Designing a minibinder against an ATP-dependent DNA ligase family protein

The target is a protein from Heterotrichida that carries an ATP-dependent DNA ligase family domain, and the sequence here may be just one domain of it. The site in question combines a helix with several neighbouring loops.

Target sequence: MDSNDQNFRSSQRNTKRKAQQDDSDESVTEEIIEVEDLPKKRFRTQAPKTKVKLPRTIQVLLAKNREDKDPTGWWLSEKLDGVRCYWNGKSFMSRLNNKYSAPSFFTDGLPDSVSLDGELWLGRKMFQECVSIAKSHDNEKHDMTRWHRMTYMIFDSPSLNMPFEERIEFLKNLIPSCNNPYIELVEQKICKGEEHLLDELDRVEELGGEGLMLRKPKSLYENRRSDTLLKVKTFCDGEAVVIGYEKGKGKNTGVVGALKVRNKDGVEFKVGSGLNDQERARPPKIGSTITYKFQELSKDGKPRFPTYLRERTDANL

The starting binder is a helical design of 65 residues: MLGGTPAERAERERRFRELKAELYAAVAQGSPKAVRLVIILSKERFRNGSVSFETLDKIRRALDA

The target's helix presents Glu166, Glu169, Phe170, Asn173, Leu174 and Ser177. Its loops supply Thr50, Val52, Ser113, Val114, the stretch from Ser159 to Pro163, and Leu220.

All structures and changes in binding described here come from a model's predictions, and none was measured in the lab. Each trial mutates the reference, meaning the best design so far. At first this is the starting binder, which the model cannot place on the target with confidence.

Trial 1. What does Phe46Ala, in the binder's second helix, do?

Result: The variant is a poorer predicted binder. The mutation trades an aromatic ring for a methyl group, but neither design docks convincingly, so there are no contacts to explain the drop. Phe46 stays.

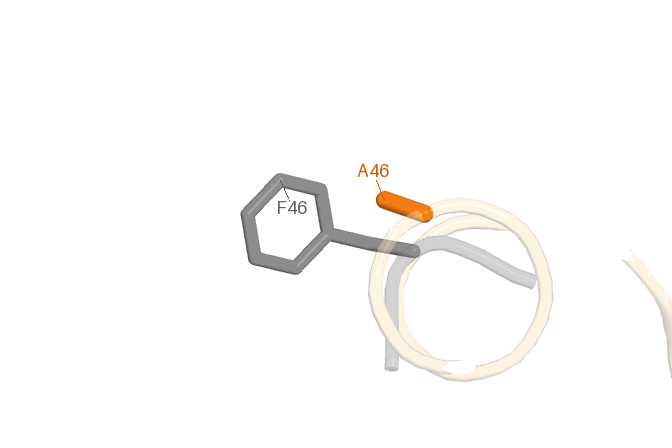
Phe46Ala, with no target residue near enough to draw; close-ups show the old side chain in gray, the new in orange and target residues in blue. Each close-up shows one of several predicted models, with close polar atoms joined by dashes; only those that persist from model to model count as bonds in the text.

Trial 2. How does Ile39Val + Lys43Asp + Thr55Ser fare, spanning the second and third helices?

Result: By the model, this design is far more likely to bind. It now settles into a definite pose. Binder Asp43 hydrogen-bonds to target Asn161, Val39 grazes target Ser113, Val114 and Leu160, and Ser55 makes no lasting contact. A short carboxylate is a good acceptor for an asparagine amide, which may help, but the credit cannot be divided. All three mutations enter the reference.

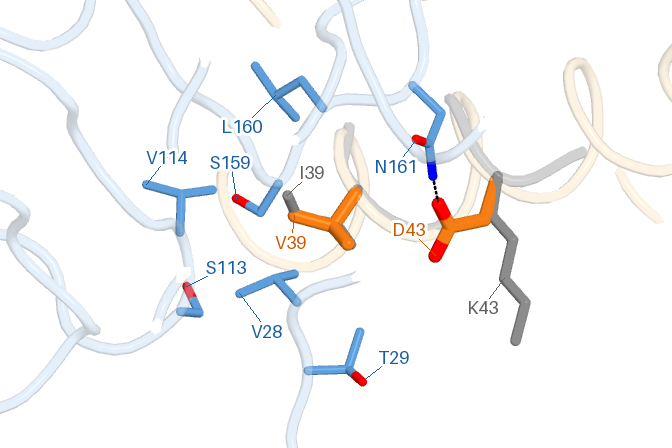
Ile39Val and Lys43Asp, with target residues including Ser113, Val114, Leu160 and Asn161.

Trial 3. What happens with Tyr24Lys, in the first helix?

Result: The design becomes a much poorer predicted binder. In the reference, Tyr24 hydrogen-bonds to the backbone of target Glu166 and lies against Glu169 and Phe170. With lysine, no reliable pose remains. A positive charge might seem suited to those glutamates, but it apparently cannot replace a broad ring tipped with a hydroxyl.

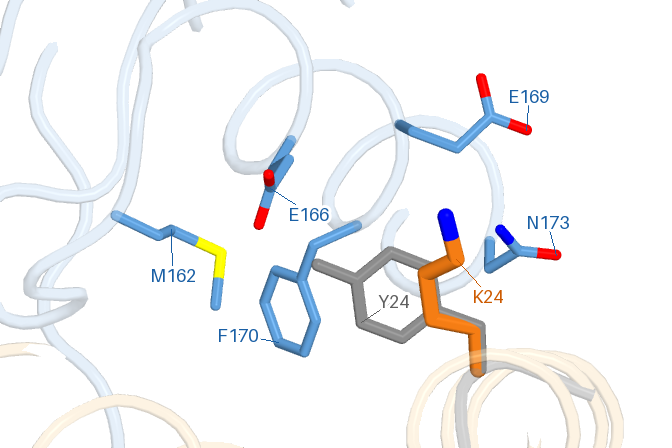
Tyr24Lys beside target Glu166, Glu169 and Phe170.

Trial 4. What is the effect of Val39Ala, in the second helix?

Result: The variant is less likely to bind, by the model. Val39 brushes target Ser113, Val114 and Leu160, whereas alanine keeps no consistent contact and the binder docks differently. Even a light nonpolar touch may help seat this helix, so Val39 stays.

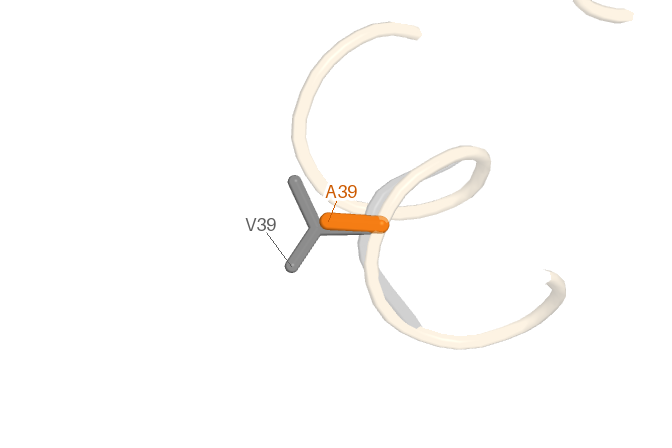
Val39Ala, with no target residue close enough to be drawn.

Trial 5. Where does Ala28Leu + Arg36Leu + Asp43Arg, across the first two helices, leave the design?

Result: It is a far poorer predicted binder, and the pose moves. Leu28 keeps alanine's contact with target Asn173 and adds Pro176. However, Leu36 only skims target Ser113, where arginine had packed, and Arg43 gives up the hydrogen bond to Asn161. Those losses plausibly outweigh the added contact, though no single mutation can be blamed.

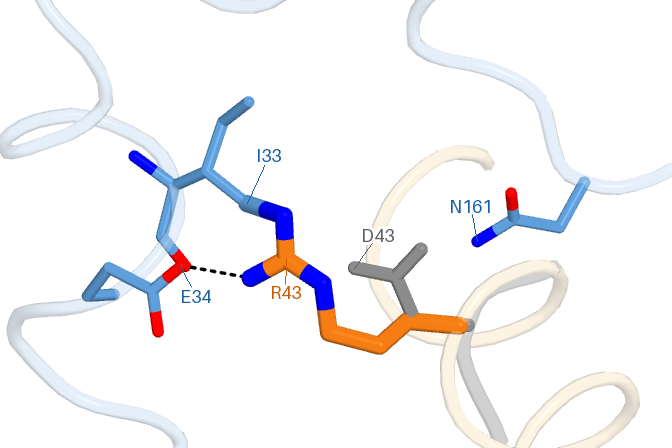
Asp43Arg with target Ile33, Glu34 and Asn161.

Trial 6. What about Gly30Ala + Pro32Met + Val35Ile, in a loop and the second helix that follows it?

Result: The model rates this variant much less likely to bind, and cannot place it with confidence. In the reference, Gly30 lightly touches target Ser177, Pro32 grazes Ser113 and Val35 rests on Val114. The mutations may crowd the interface. They may also disturb the binder's own turn, since glycine and proline often shape such corners.

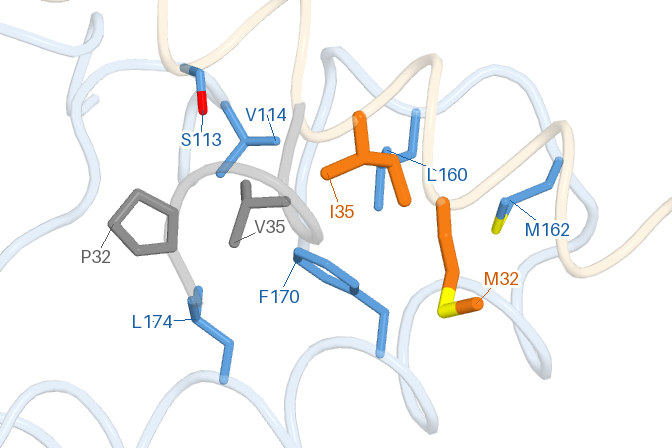
Val35Ile and Pro32Met, with target residues including Ser113, Val114 and Phe170.

Trial 7. How does the second helix take Pro32Met + Val38Phe + Ser42His?

Result: A much poorer predicted binder emerges. Met32 reaches target Pro111, Phe38 adds Met162 to valine's contact with Phe170, and His42 lies on Met162 where serine met Asn161. The pose shifts, and binder Tyr24 gains contact with target Asn173 but loses its hydrogen bond to the Glu166 backbone. The added bulk may be levering the binder out of position.

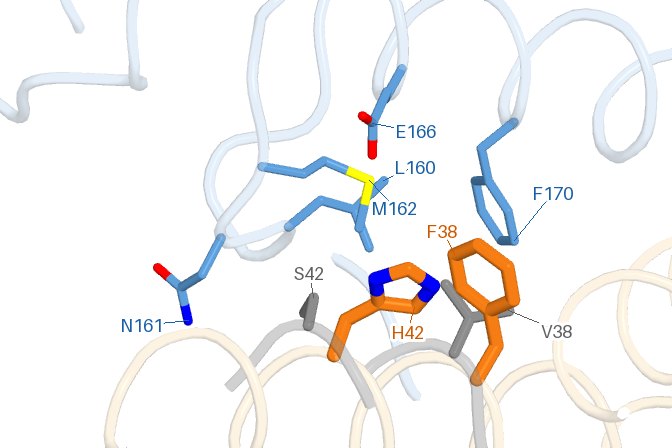
Val38Phe and Ser42His among target Leu160, Asn161, Met162, Glu166 and Phe170.

Trial 8. What follows from Lys20Leu + Val35Asn + Asp43Glu, in the first and second helices?

Result: This combination is far less likely to bind, by the model, and has no dependable pose. It removes Lys20, which packs and forms a salt bridge with target Glu166. It also puts a polar amide where Val35 meets target Val114, and lengthens the acid that bonds to Asn161. This trial alone cannot say which change matters.

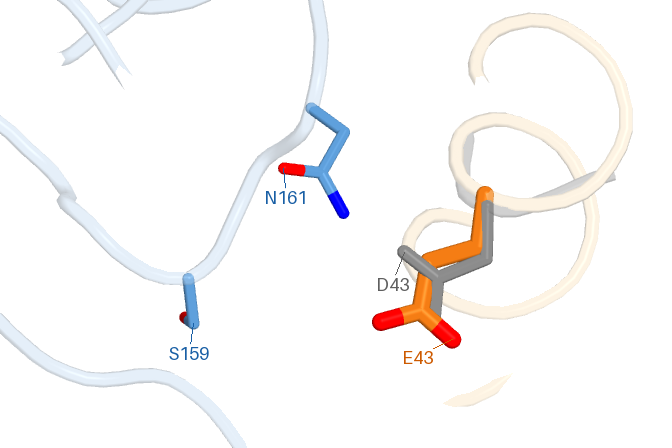
Asp43Glu near target Ser159 and Asn161.

Trial 9. What does Ser42Ala do, in the second helix?

Result: The variant is a far poorer predicted binder. Ser42 sits against target Asn161, and without its hydroxyl the model finds no convincing pose. A small polar group may suit this spot, but the serine shows no hydrogen bond to the target, so the contacts do not explain so large an effect.

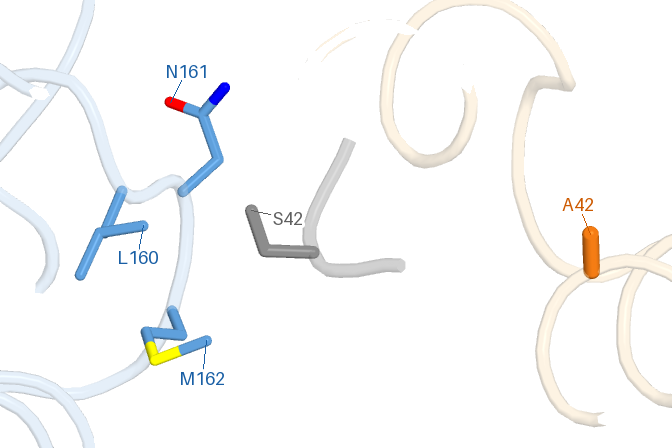
Ser42Ala beside target Leu160, Asn161 and Met162.

Trial 10. And Val38Met, one helical turn earlier?

Result: By the model, the design is much less likely to bind. Val38 packs against the ring of target Phe170, while the methionine variant cannot be placed reliably. Both side chains are nonpolar, so shape is the likelier issue. The space seems to suit a compact residue, which also fits the trial containing Phe38.

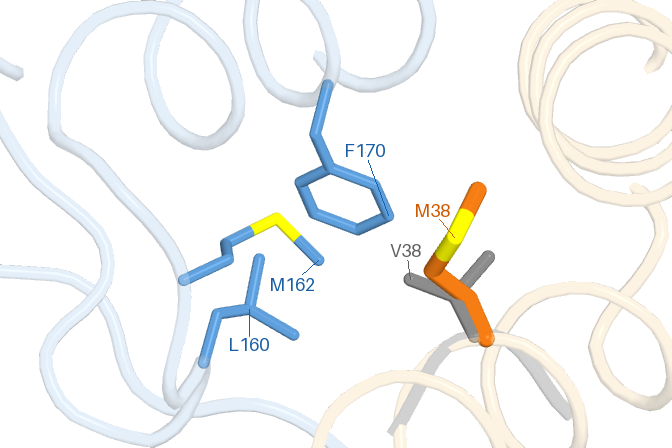
Val38Met with target Leu160, Met162 and Phe170.

Trial 11. How does Tyr24Glu + Val27Met + Ser42Val perform, across the first two helices?

Result: It makes a much poorer predicted binder, with no trustworthy pose. In the reference, Val27 nestles against target Phe170, Asn173 and Leu174, and its backbone hydrogen-bonds to Ser177. Methionine may fit there badly. Glu24 also swaps the ring for a negative charge near target Glu166 and Glu169, and Val42 removes the hydroxyl beside Asn161. Any of these could contribute.

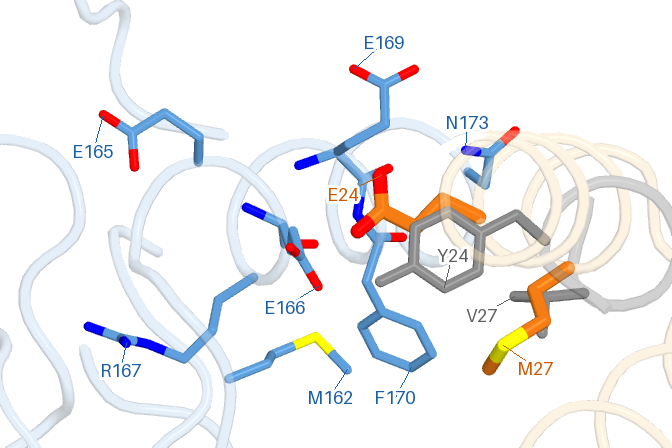
Tyr24Glu and Val27Met, with target residues including Glu166, Glu169, Phe170 and Asn173.

Trial 12. What comes of Lys20Tyr + Gly30Ala + Phe46His, in the first helix, loop and second helix?

Result: The variant is far less likely to bind, by the model, and its placement is uncertain. Phe46 rests on target Asn161 and Leu220 in the reference, and the more polar histidine may cover that leucine poorly. The lysine paired with target Glu166 and the glycine near Ser177 are replaced too, so the cause is unresolved.

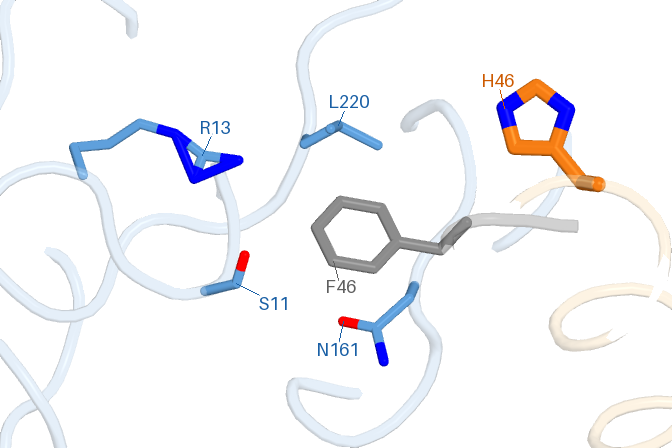
Phe46His with target Ser11, Arg13, Asn161 and Leu220.

Trial 13. What if the first two helices carry Tyr24Ile + Val38Phe + Val39Leu?

Result: The design is a poorer predicted binder. Phe38 spreads over target Leu160, Met162 and Phe170, and Leu39 presses more firmly than valine on Ser113 and Val114. Ile24, however, meets target Asn173 in place of tyrosine's partners. The pose shifts, and binder Val27 loses its packing on Asn173. Extra nonpolar contact on the second helix seems not to repay what the first gives up.

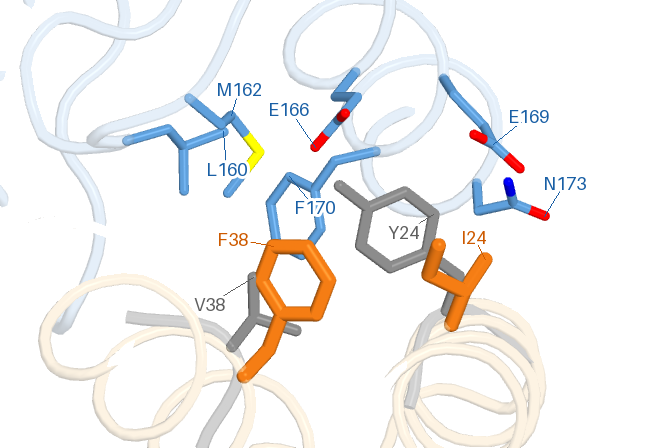
Tyr24Ile and Val38Phe, with target residues including Leu160, Met162, Phe170 and Asn173.

Trial 14. How does Tyr24Arg, in the first helix, turn out?

Result: The model finds it much less likely to bind, and gives no firm pose. Arginine has a flat end group and can donate hydrogen bonds, yet it does not stand in for tyrosine against target Glu166, Glu169 and Phe170. Together with lysine, this suggests that the position needs tyrosine's shape more than a complementary charge.

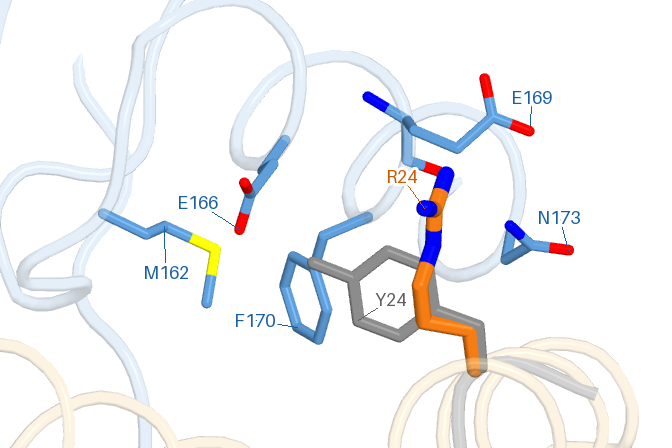
Tyr24Arg next to target Glu166, Glu169 and Phe170.

Trial 15. What does Val35Tyr bring to the second helix?

Result: The variant is a far poorer predicted binder. Valine packs on target Val114, but the larger tyrosine only skims Ser113 and Val114. The binder moves, and its Arg36 no longer packs on Ser113. The ring probably cannot fit where valine sits and pushes this end of the helix away.

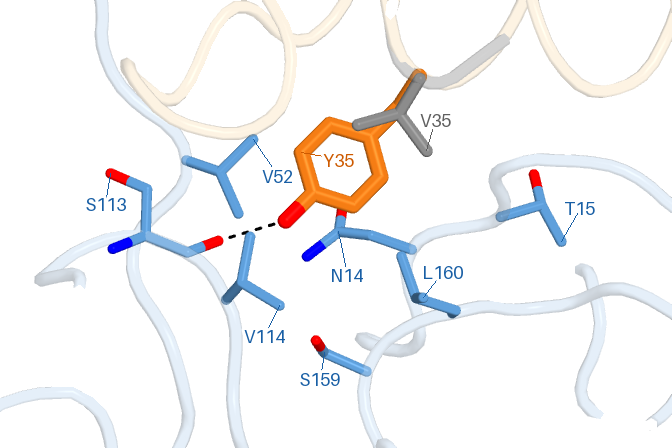
Val35Tyr, with target residues including Val52, Ser113, Val114 and Leu160.

Trial 16. What does Lys20Leu, in the first helix, do on its own?

Result: The design is more likely to bind, by the model. Lysine's salt bridge with target Glu166 goes, and leucine only lightly touches Met162 and Glu166. The pose adjusts, and binder Arg17 now forms a salt bridge with Glu166. The gain may come from this handover, or from leucine's tendency to favor a helix. It also suggests that the drop in trial 8 involved Val35Asn, Asp43Glu or both. Leu20 joins the reference.

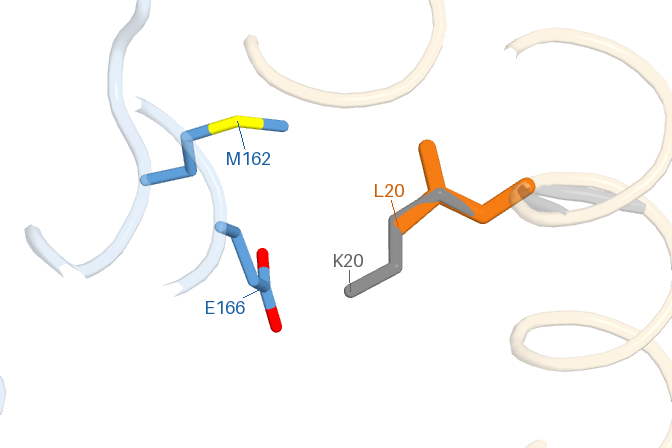
Lys20Leu beside target Met162 and Glu166.

Trial 17. What is the effect of Val27Leu, also in the first helix?

Result: This is a poorer predicted binder than the new reference. Leucine packs on target Asn173, Leu174 and Ser177, but loses valine's contact with Phe170 and the backbone hydrogen bond to Ser177. As the pose shifts, binder Tyr24 gains contact with Asn173 but loses its bond to Glu166, Ala28 leaves Asn173, and Ser42 leaves Met162. The longer side chain appears to unseat the binder, so Val27 stays.

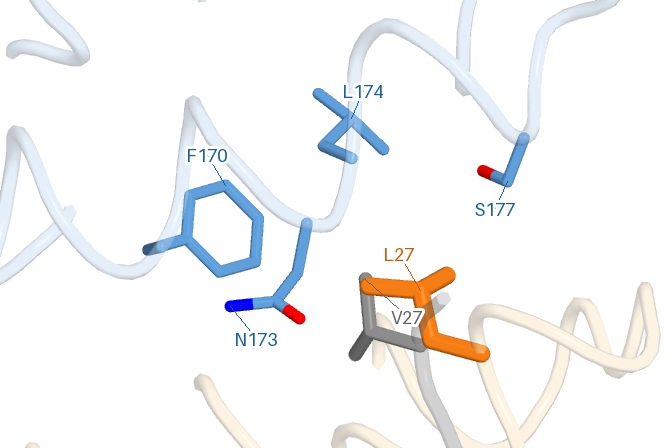
Val27Leu against target Phe170, Asn173, Leu174 and Ser177.

The best design overall comes from trial 16 and carries Lys20Leu + Ile39Val + Lys43Asp + Thr55Ser. It is a far better predicted binder than the start, with a confidently modelled interface.

Final sequence: MLGGTPAERAERERRFRELLAELYAAVAQGSPKAVRLVVILSDERFRNGSVSFESLDKIRRALDA

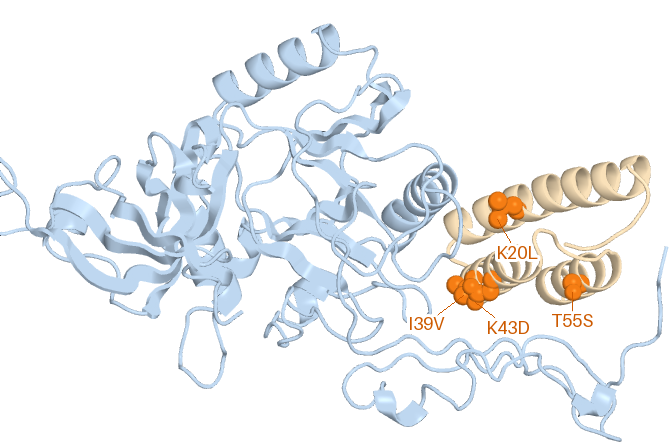
The final complex, with the target in pale blue, the binder in pale orange and side chains that differ from the start as orange spheres.

What does this target want from a binder? The predictions favor compact nonpolar side chains around target Phe170, supplied by valines at binder positions 27, 35 and 38. Val35 also meets target Val114, while Ala28 rests on Asn173. They favor tyrosine at 24, lying over target Glu169 and Phe170 and hydrogen-bonding to the Glu166 backbone. In the final model, binder Arg17 and Arg45 pair with the charge of Glu166, and leucine is preferred to lysine at 20.

Along the target's loops, the predictions favor keeping Val39 against Val52, little Ser42 against Met162, and Phe46 on Asn161 and Leu220. Binder Asp43 hydrogen-bonds to target Asn161, and Arg36 bonds to the Thr50 backbone while packing on Val52 and Ser113, though neither position was varied alone.

The predictions argue against charged replacements for Tyr24, larger side chains at 27, 35 or 38, and trimming Val39, Ser42 or Phe46 to alanine. Here, added bulk often creates a local contact while coinciding with losses elsewhere, so judge each mutation by what happens to the whole modelled interface.